The target was a VOC family protein from Actinomycetes.

Target sequence: MTSALHPKLLVSDADAAIDFYAKTLGATPTIRVADDHGVVNHAELTLGTAVLALAQSVEEWGWHDPASLGGSPVLVTANVSDPDATADRMVQLGGELVIPVEDRPYGKRQGRVRDPFGHLWVISGDLREGAAHPS

Starting minibinder sequence: GMTLYEQVIPSARKSIIEVNGKKYTPTSRQGKKYFIKFYRLMAGDMDDEEIREELLRMADKLERELQ

In silico complex, binder last:
């Protein structure tokens, strides 16, 4: 058994978030727990071997989404095969590009996107094919 | 209005759990197993002691029904 982390993201609209992460990250929705008013108290998606959990923010429970707080204390890194395409999909579906996707001197191709729910994503992948480490 | 307890507990009790597209209520054996896990997970998420204890009691009741 290998140790793992499963973040649980709080969002203003959990069903919209499930759809967004499925379409942008290619995550597969697996579990959805919702009450008779449609409030999703727990959901899970899988991305490769990772699990991304999320739930509807509920102010009365002290469960706040980043938009309601004016920011997020967390940067979540998504390691993806094509960081350009992933970030583009996020922006096309309502995200905001915060830092452009570029080859970085530490050997990764990375950008940063704020999703429509206020969560901050570092979209990370391998350097472009043929890129050399500059001397 | 409603207290936090009056919001959370009925919401949890009236939930539907969907696993890979299949919907469950706490009426079938498999549904009871999923709801036990959910109630215990939710109890771990809540700060309020009374809500935690009730969620755990709800899980224990379903567990007894499976025996």
């Amino acid at each position: 058994m290998t140790s793992a982390l499963h973040p649980k993201l709080l969002v203003s609209d959990a069903d919209a978030a499930i759809d967004f992460y499925a379409k942008t990250l290619g995550a597969t929705p697996t579990i959805r727990v919702a009450d008779d008013h449609g409030v999703v108290n727990h959901a899970e998606l899988t991305l490769g071997t990772a699990v991304l959990a999320l739930a509807q923010s509920v102010e009365e429970w002290g469960w706040h989404d980043p938009a309601s707080l004016g920011g997020s204390p967390v940067l979540v890194t998504a390691n993806v095969s094509d960081p350009d395409a992933t970030a583009d999909r996020m922006v096309q579906l309502g995200g905001e590009l915060v830092i452009p996707v570029e080859d970085r001197p530490y050997g990764k191709r990375q950008g940063r996107v704020r999703d429509p729910f206020g969560h901050l994503w570092v979209i990370s992948g391998d350097l472009r094919e043929g890129a050399a480490h500059p001397s | 209005g409603m207290t936090l307890y009056e919001q959370v507990i009925p919401s949890a009790r009236k939930s539907i759990i969907e696993v890979n597209g299949k919907k469950y209520t706490p009426t079938s054996r498999q549904g009871k197993k999923y709801f036990i896990k959910f109630y215990r997970l939710m109890a771990g998420d809540m700060d309020d002691e009374e809500i935690r204890e009730e969620l755990l009691r709800m899980a224990d009741k379903l567990e007894r029904e499976l025996q």

Everything said here about binding rests on predictions of the interface, with structures and outcomes alike computed rather than measured.

The first design carried P10E, replacing a proline in the binder's first helix that had no steady contact with the target. Predicted affinity increased, and this became the best design so far. Glu10 made no steady contact either, but binder Ser15 gained a hydrogen bond to target Asn41, while binder Gln7 left target Glu60. Proline cannot donate a backbone hydrogen bond, so removing it may have steadied the helix.

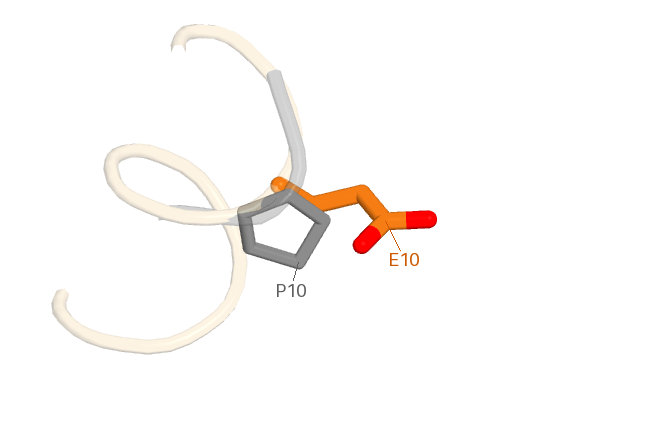
P10E, with no target residue close enough to draw; close-ups show the old side chain in gray, the new one in orange and target residues in blue. Throughout, dashed lines are the polar contacts of just the one model drawn; only those that persist from model to model count as bonds in the text.

The substitution M46I altered a loop residue, just past the binder's second helix, that lay against target Trp63. Predicted affinity was essentially unchanged, and Met46 was kept. The isoleucine rested on target Trp61 instead, apparently exchanging one hydrophobic contact for a comparable one.

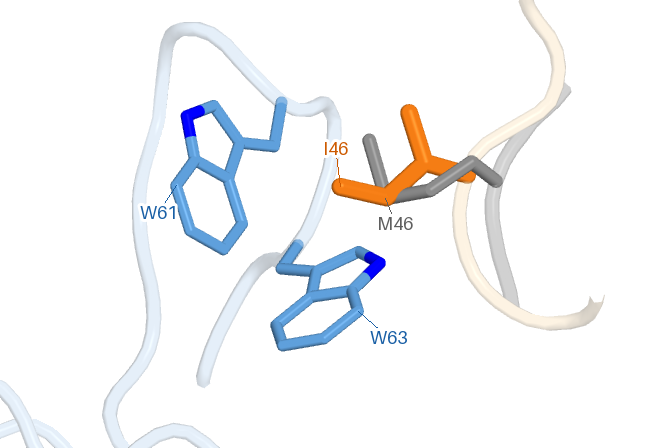
M46I beside target Trp61 and Trp63.

T3S and D45E were made together. Binder Thr3, in the N-terminal loop, had no steady target contact, whereas Asp45, in the second helix, formed a salt bridge with target Lys8 and touched Trp63. The pair increased predicted affinity, and both were carried forward. Ser3 also lacked steady contact, while Glu45 kept both interactions and additionally packed against Lys8. Its extra methylene may have improved the fit, although the two substitutions were not separated.

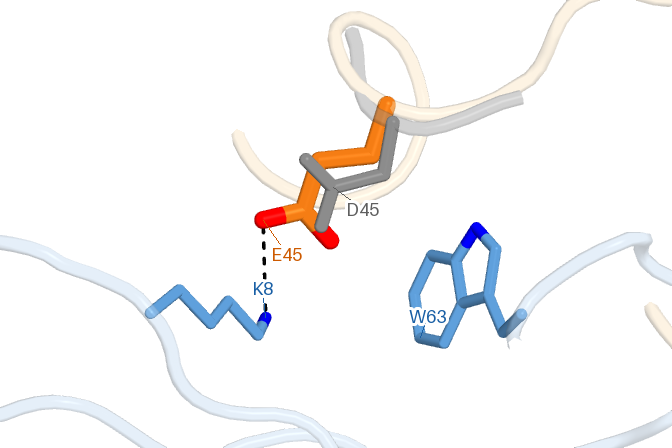
D45E with target Lys8 and Trp63.

The next design combined K14R and M46A. Binder Lys14, in the first helix, lay against target Asp36 and formed a salt bridge with it, and Met46 now touched both target Trp61 and Trp63. There was no appreciable change in predicted affinity, and neither substitution was adopted. Arg14 preserved the salt bridge but not the packing, and Ala46 reached only Trp61. Binder Met42 lost Trp61, but Asp47 gained it and Leu4 met target Glu60, so the losses may have been offset.

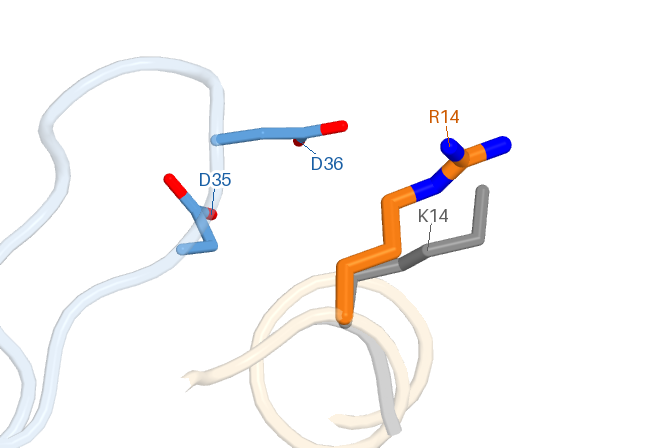
K14R near target Asp35 and Asp36.

V8I enlarged a valine in the binder's first helix that sat against target Trp61. It was paired with N20T, at a loop residue whose backbone was hydrogen-bonded to that of target Thr30. A large decrease in predicted affinity followed, and the design was discarded. It could not be placed on the target with confidence, so its contacts were unknown. Crowding at Trp61 and a distorted loop were both possible causes.

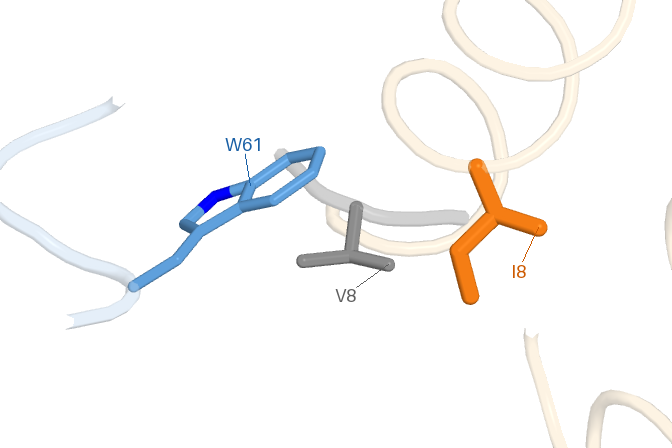
V8I near target Trp61, with the variant laid onto the earlier design's pose.

N20T, at the residue bonded to target Thr30, was then combined with M42H, which replaced a methionine of the second helix resting on target Trp61. Predicted affinity decreased sharply, again with no reliable binding arrangement, and both substitutions were dropped. Suspicion fell on the shared N20T, since asparagine readily adopts turn conformations that β-branched threonine disfavors. It was never tested alone, however, and a polar histidine beside the tryptophan could also have done harm.

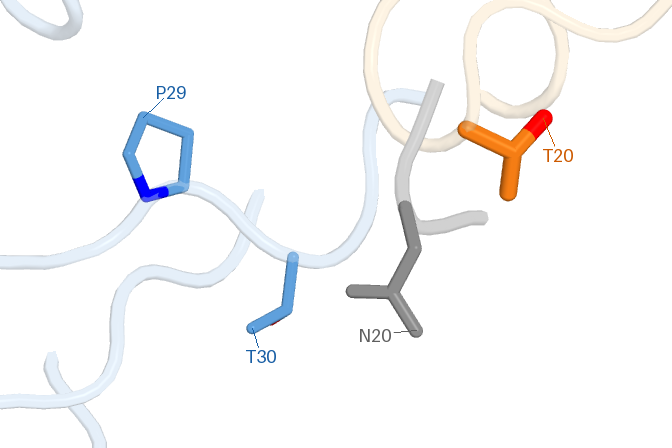
N20T near target Pro29 and Thr30, with the variant laid onto the earlier design's pose.

In the loop leading into the binder's first strand, Ser15 only grazed target Val33, Ala34, Asp35 and Asn41. The substitution S15R greatly decreased predicted affinity and was rejected. The arginine packed against Val33, Ala34 and Asn41 and hydrogen-bonded to Asn41, but its neighbors shifted. Binder Ser11 lost its packing on Asp35, Phe38 moved from Asn41 to target His42, and Glu45 lost its packing on Lys8. The site seemed too confined to take a long side chain without disturbing the surrounding interface.

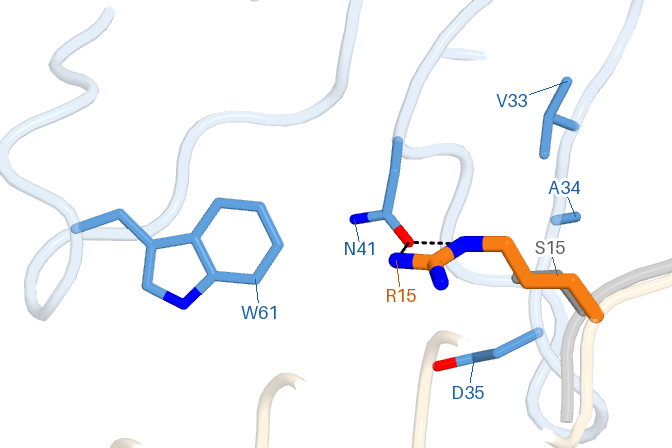
S15R among target Val33, Ala34, Asp35, Asn41 and Trp61.

V19A shortened a residue in the binder's first strand that made only slight contact with target Thr30. Predicted affinity held about level, and the valine stayed. Ala19 brushed Thr30 and Ile31, and the backbone hydrogen bond between binder Asn20 and Thr30 disappeared. This suggested that neither the valine side chain nor that bond at the end of the strand pairing contributed much.

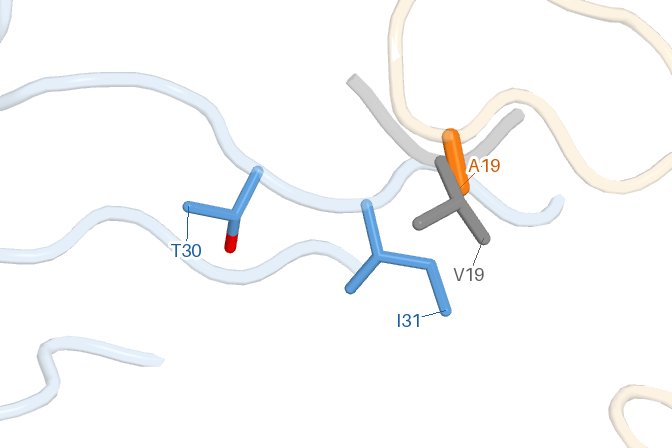
V19A beside target Thr30 and Ile31.

M46D put a negative charge where binder Met46 lay across target Trp61 and Trp63. This time predicted affinity decreased, and the methionine was retained. Asp46 held no steady contact, and binder Met42 also lost Trp61. Because isoleucine and, in a paired design, alanine had been tolerated, the likely problem was charge rather than size: a carboxylate prefers water to the face of an aromatic ring.

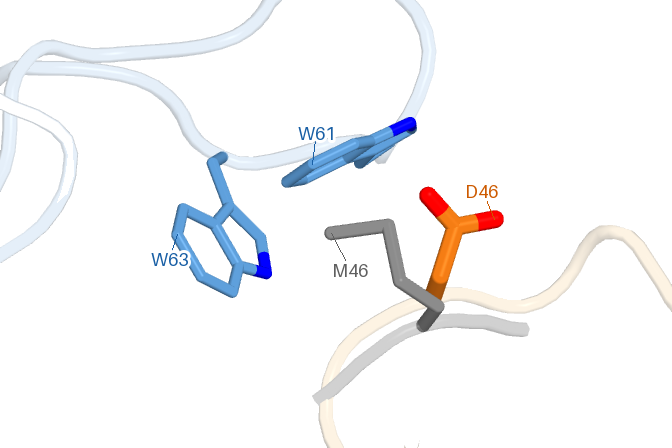
M46D with target Trp61 and Trp63.

E18D and V19Y changed adjacent residues of the binder's first strand. Glu18 held target Arg32 through both a backbone hydrogen bond and a salt bridge, while Val19 skimmed Thr30. The design was about equal in predicted affinity to the best design so far and did not replace it. The shorter Asp18 kept the backbone bond but lost the salt bridge, and Tyr19 packed against target Ile31. Either these effects cancelled or neither mattered much.

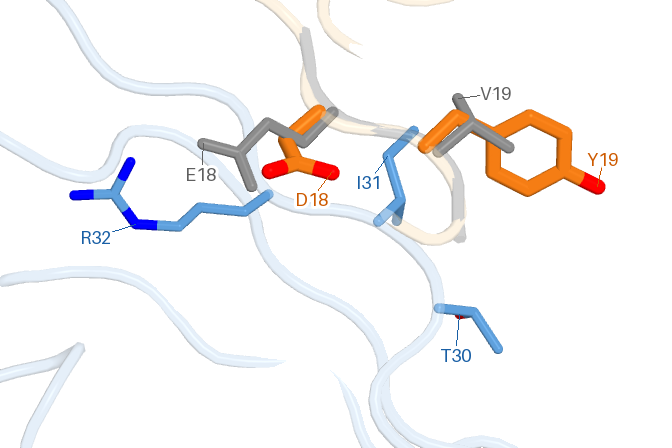
E18D and V19Y along target Thr30, Ile31 and Arg32.

E45R reversed the charge of the binder residue that formed a salt bridge with target Lys8 and packed against Lys8 and Trp63. Predicted affinity barely moved, and Glu45 remained. Although Arg45 brought a positive charge close to Lys8, it kept both packing contacts and added a hydrogen bond to the backbone of target Asn41. Reach and packing therefore appeared to count for more than the sign of the charge, with the new bond perhaps compensating for the lost salt bridge.

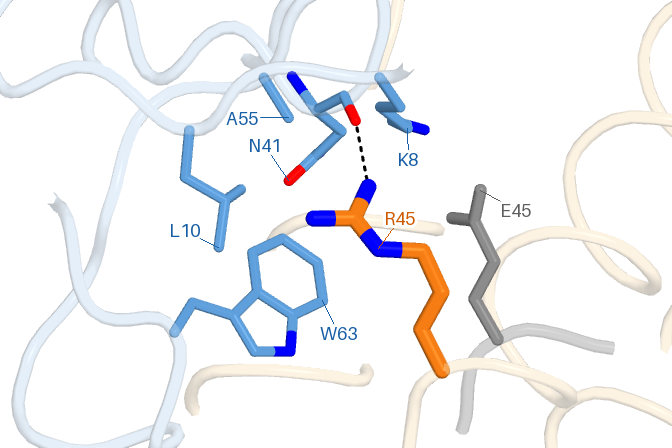
E45R among target Lys8, Leu10, Asn41, Ala55 and Trp63.

Binder Ile16, in the first strand, was joined to target Ala34 by a backbone hydrogen bond. With I16T, predicted affinity stayed much the same, and the substitution was not taken up. Thr16 kept the bond, and binder Lys14 gained a backbone bond to target Asp36. Threonine is β-branched like isoleucine and suits a strand, which was probably sufficient where the contact ran through the main chain.

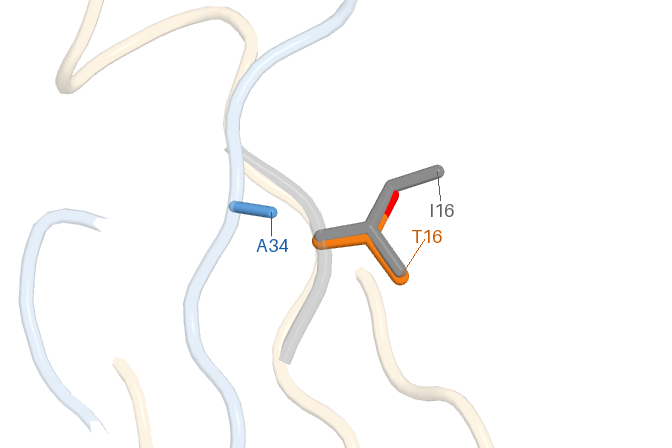
I16T opposite target Ala34.

I16Y, at the same partner of target Ala34, was combined with F38M, which removed an aromatic ring in the binder's second helix that lay against target Val33 and Asn41. The result was a decrease in predicted affinity, so neither was kept. Tyr16 retained the backbone bond, packed against Ala34 and hydrogen-bonded to target Arg32, and binder Lys14 again bonded to the backbone of Asp36. Met38, however, reached only Val33, while binder Ser11 and Met42 lost their packing on Asp35 and Trp61, respectively. Losing the ring plausibly loosened the helices against the target, though the tyrosine may have shared responsibility.

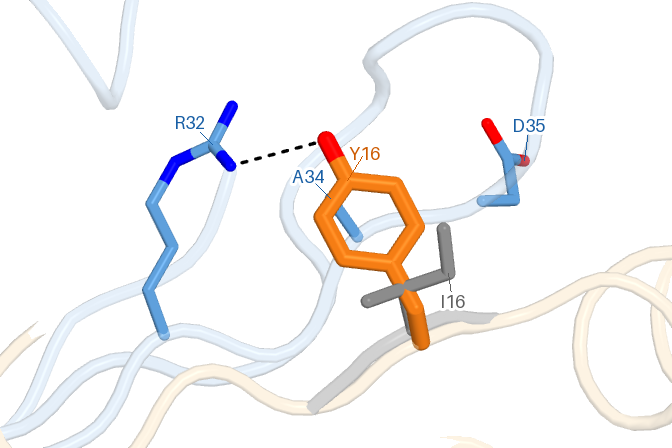
I16Y near target Arg32, Ala34 and Asp35.

In the binder's second helix, Leu41 leaned against target His42. L41H decreased predicted affinity, and the leucine was preserved. The new histidine still touched His42, so the contacts did not explain the result. A polar ring may simply have been less favorable to bury there than an aliphatic side chain.

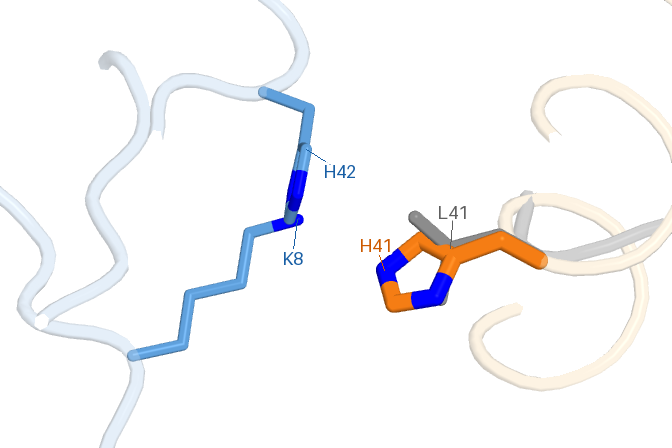
L41H beside target Lys8 and His42.

Another design joined I16L, at the strand position bonded to target Ala34, with E45D, which shortened the binder side chain lying against target Lys8 and Trp63. Its predicted affinity decreased, leaving the best design so far in place. Leu16 kept the backbone bond. Asp45 kept the salt bridge and the Trp63 contact but no longer packed against Lys8. This agreed with a preference for length at position 45, although the loss of β-branching at position 16 could also have contributed.

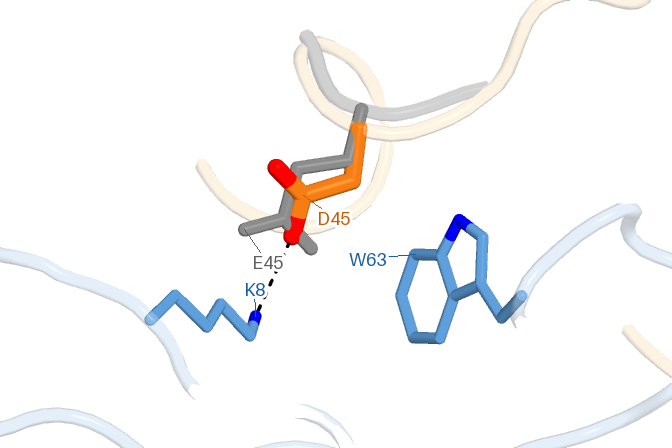
E45D with target Lys8 and Trp63.

M42L replaced the methionine in the binder's second helix that rested on target Trp61. An increase in predicted affinity made this the best design so far. Leu42 packed against target Trp63 instead, and binder Lys14 gained the backbone hydrogen bond to Asp36. That bond had also appeared in designs that did not improve, so the likelier explanation was the fit of leucine, which is hydrophobic, favors helices and is less flexible than methionine.

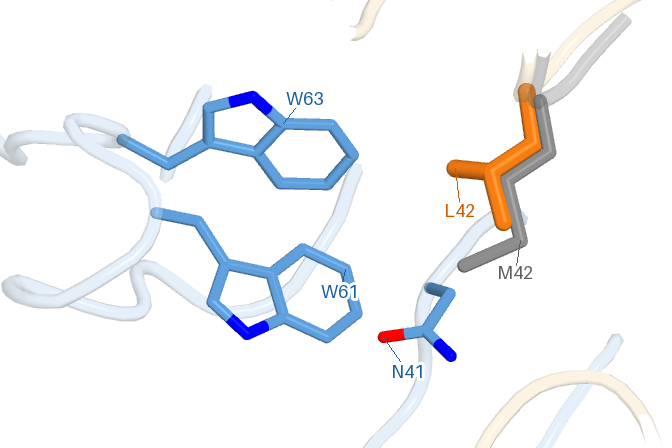
M42L among target Asn41, Trp61 and Trp63.

On this background, I16T, at the binder residue bonded to target Ala34, was paired with L42V, at the new contact with Trp63. Predicted affinity decreased, and both were set aside. Thr16 maintained the backbone bond, but Val42 had no steady target contact and binder Ser11 lost its packing on Trp61. Since I16T alone had been neutral earlier, the valine was the probable cause, being too short to reach the tryptophan and less suited to a helix.

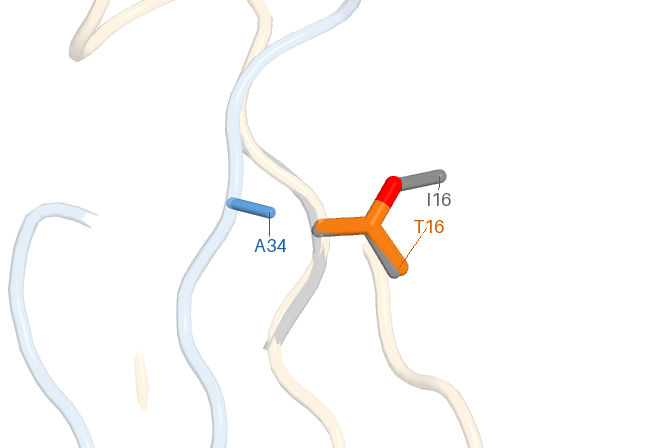
I16T next to target Ala34.

V19L lengthened the binder strand residue that lightly touched target Thr30 and Ile31. The substitution decreased predicted affinity and was not retained. Leu19 and binder Ile17 both packed against Ile31, and binder Ser15 gained a hydrogen bond to target Asn41, so the contacts offered no explanation. Nor did size alone, as alanine and, alongside E18D, tyrosine had been tolerated.

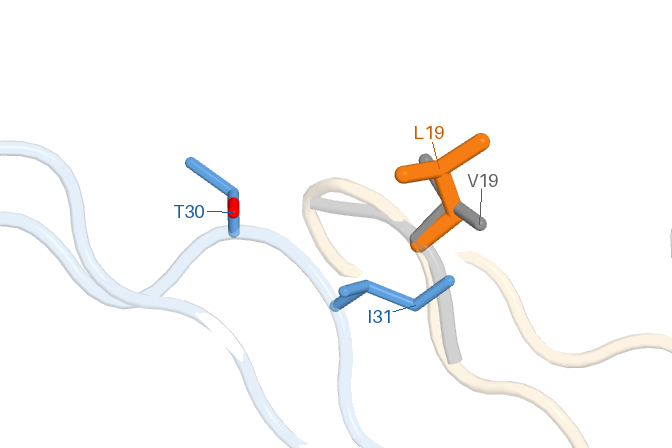
V19L facing target Thr30 and Ile31.

The best design overall was the one obtained with M42L, carrying T3S, P10E, M42L and D45E. Its predicted affinity showed a large increase over the starting design, and its interface was modelled with confidence.

Final sequence: GMSLYEQVIESARKSIIEVNGKKYTPTSRQGKKYFIKFYRLLAGEMDDEEIREELLRMADKLERELQ

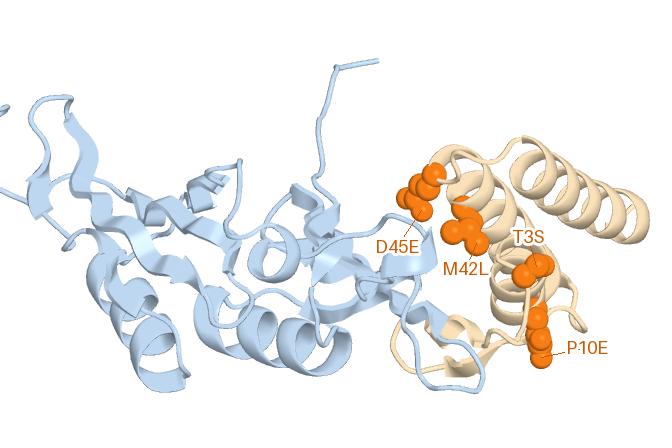
The final complex, with the target in pale blue, the binder in pale orange and the side chains that differ from the start as orange spheres.

Taken together, the predictions favored a binder that paired with the target's strand and covered its two tryptophans. Binder positions 16, 18 and 20 made backbone hydrogen bonds to target Ala34, Arg32 and Thr30, with Ile17 against Val33. Isoleucine or threonine suited position 16, and asparagine was the safer choice at 20. Nearby, binder Ser11 hydrogen-bonded to target Asp35 and Asn41, and a positive side chain at 14 paired with Asp36.

The hydrophobic contacts came largely from binder Leu4 and Val8 on target Trp61, Leu42 on Trp63, Met46 on both, Phe38 on Val33 and Asn41, and Leu41 on His42. The predictions favored leucine at 41 and 42, a nonpolar residue at 46, a long side chain of either charge at 45 beside target Lys8, a small residue at 15, and glutamate over proline at 10. They disfavored arginine at 15, leucine at 19, histidine at 41 and aspartate at 46. On the weaker evidence of paired substitutions, they also argued against threonine at 20, valine at 42, aspartate at 45 and the loss of the ring at 38. Additional contacts did not by themselves increase predicted affinity, particularly when they displaced existing ones.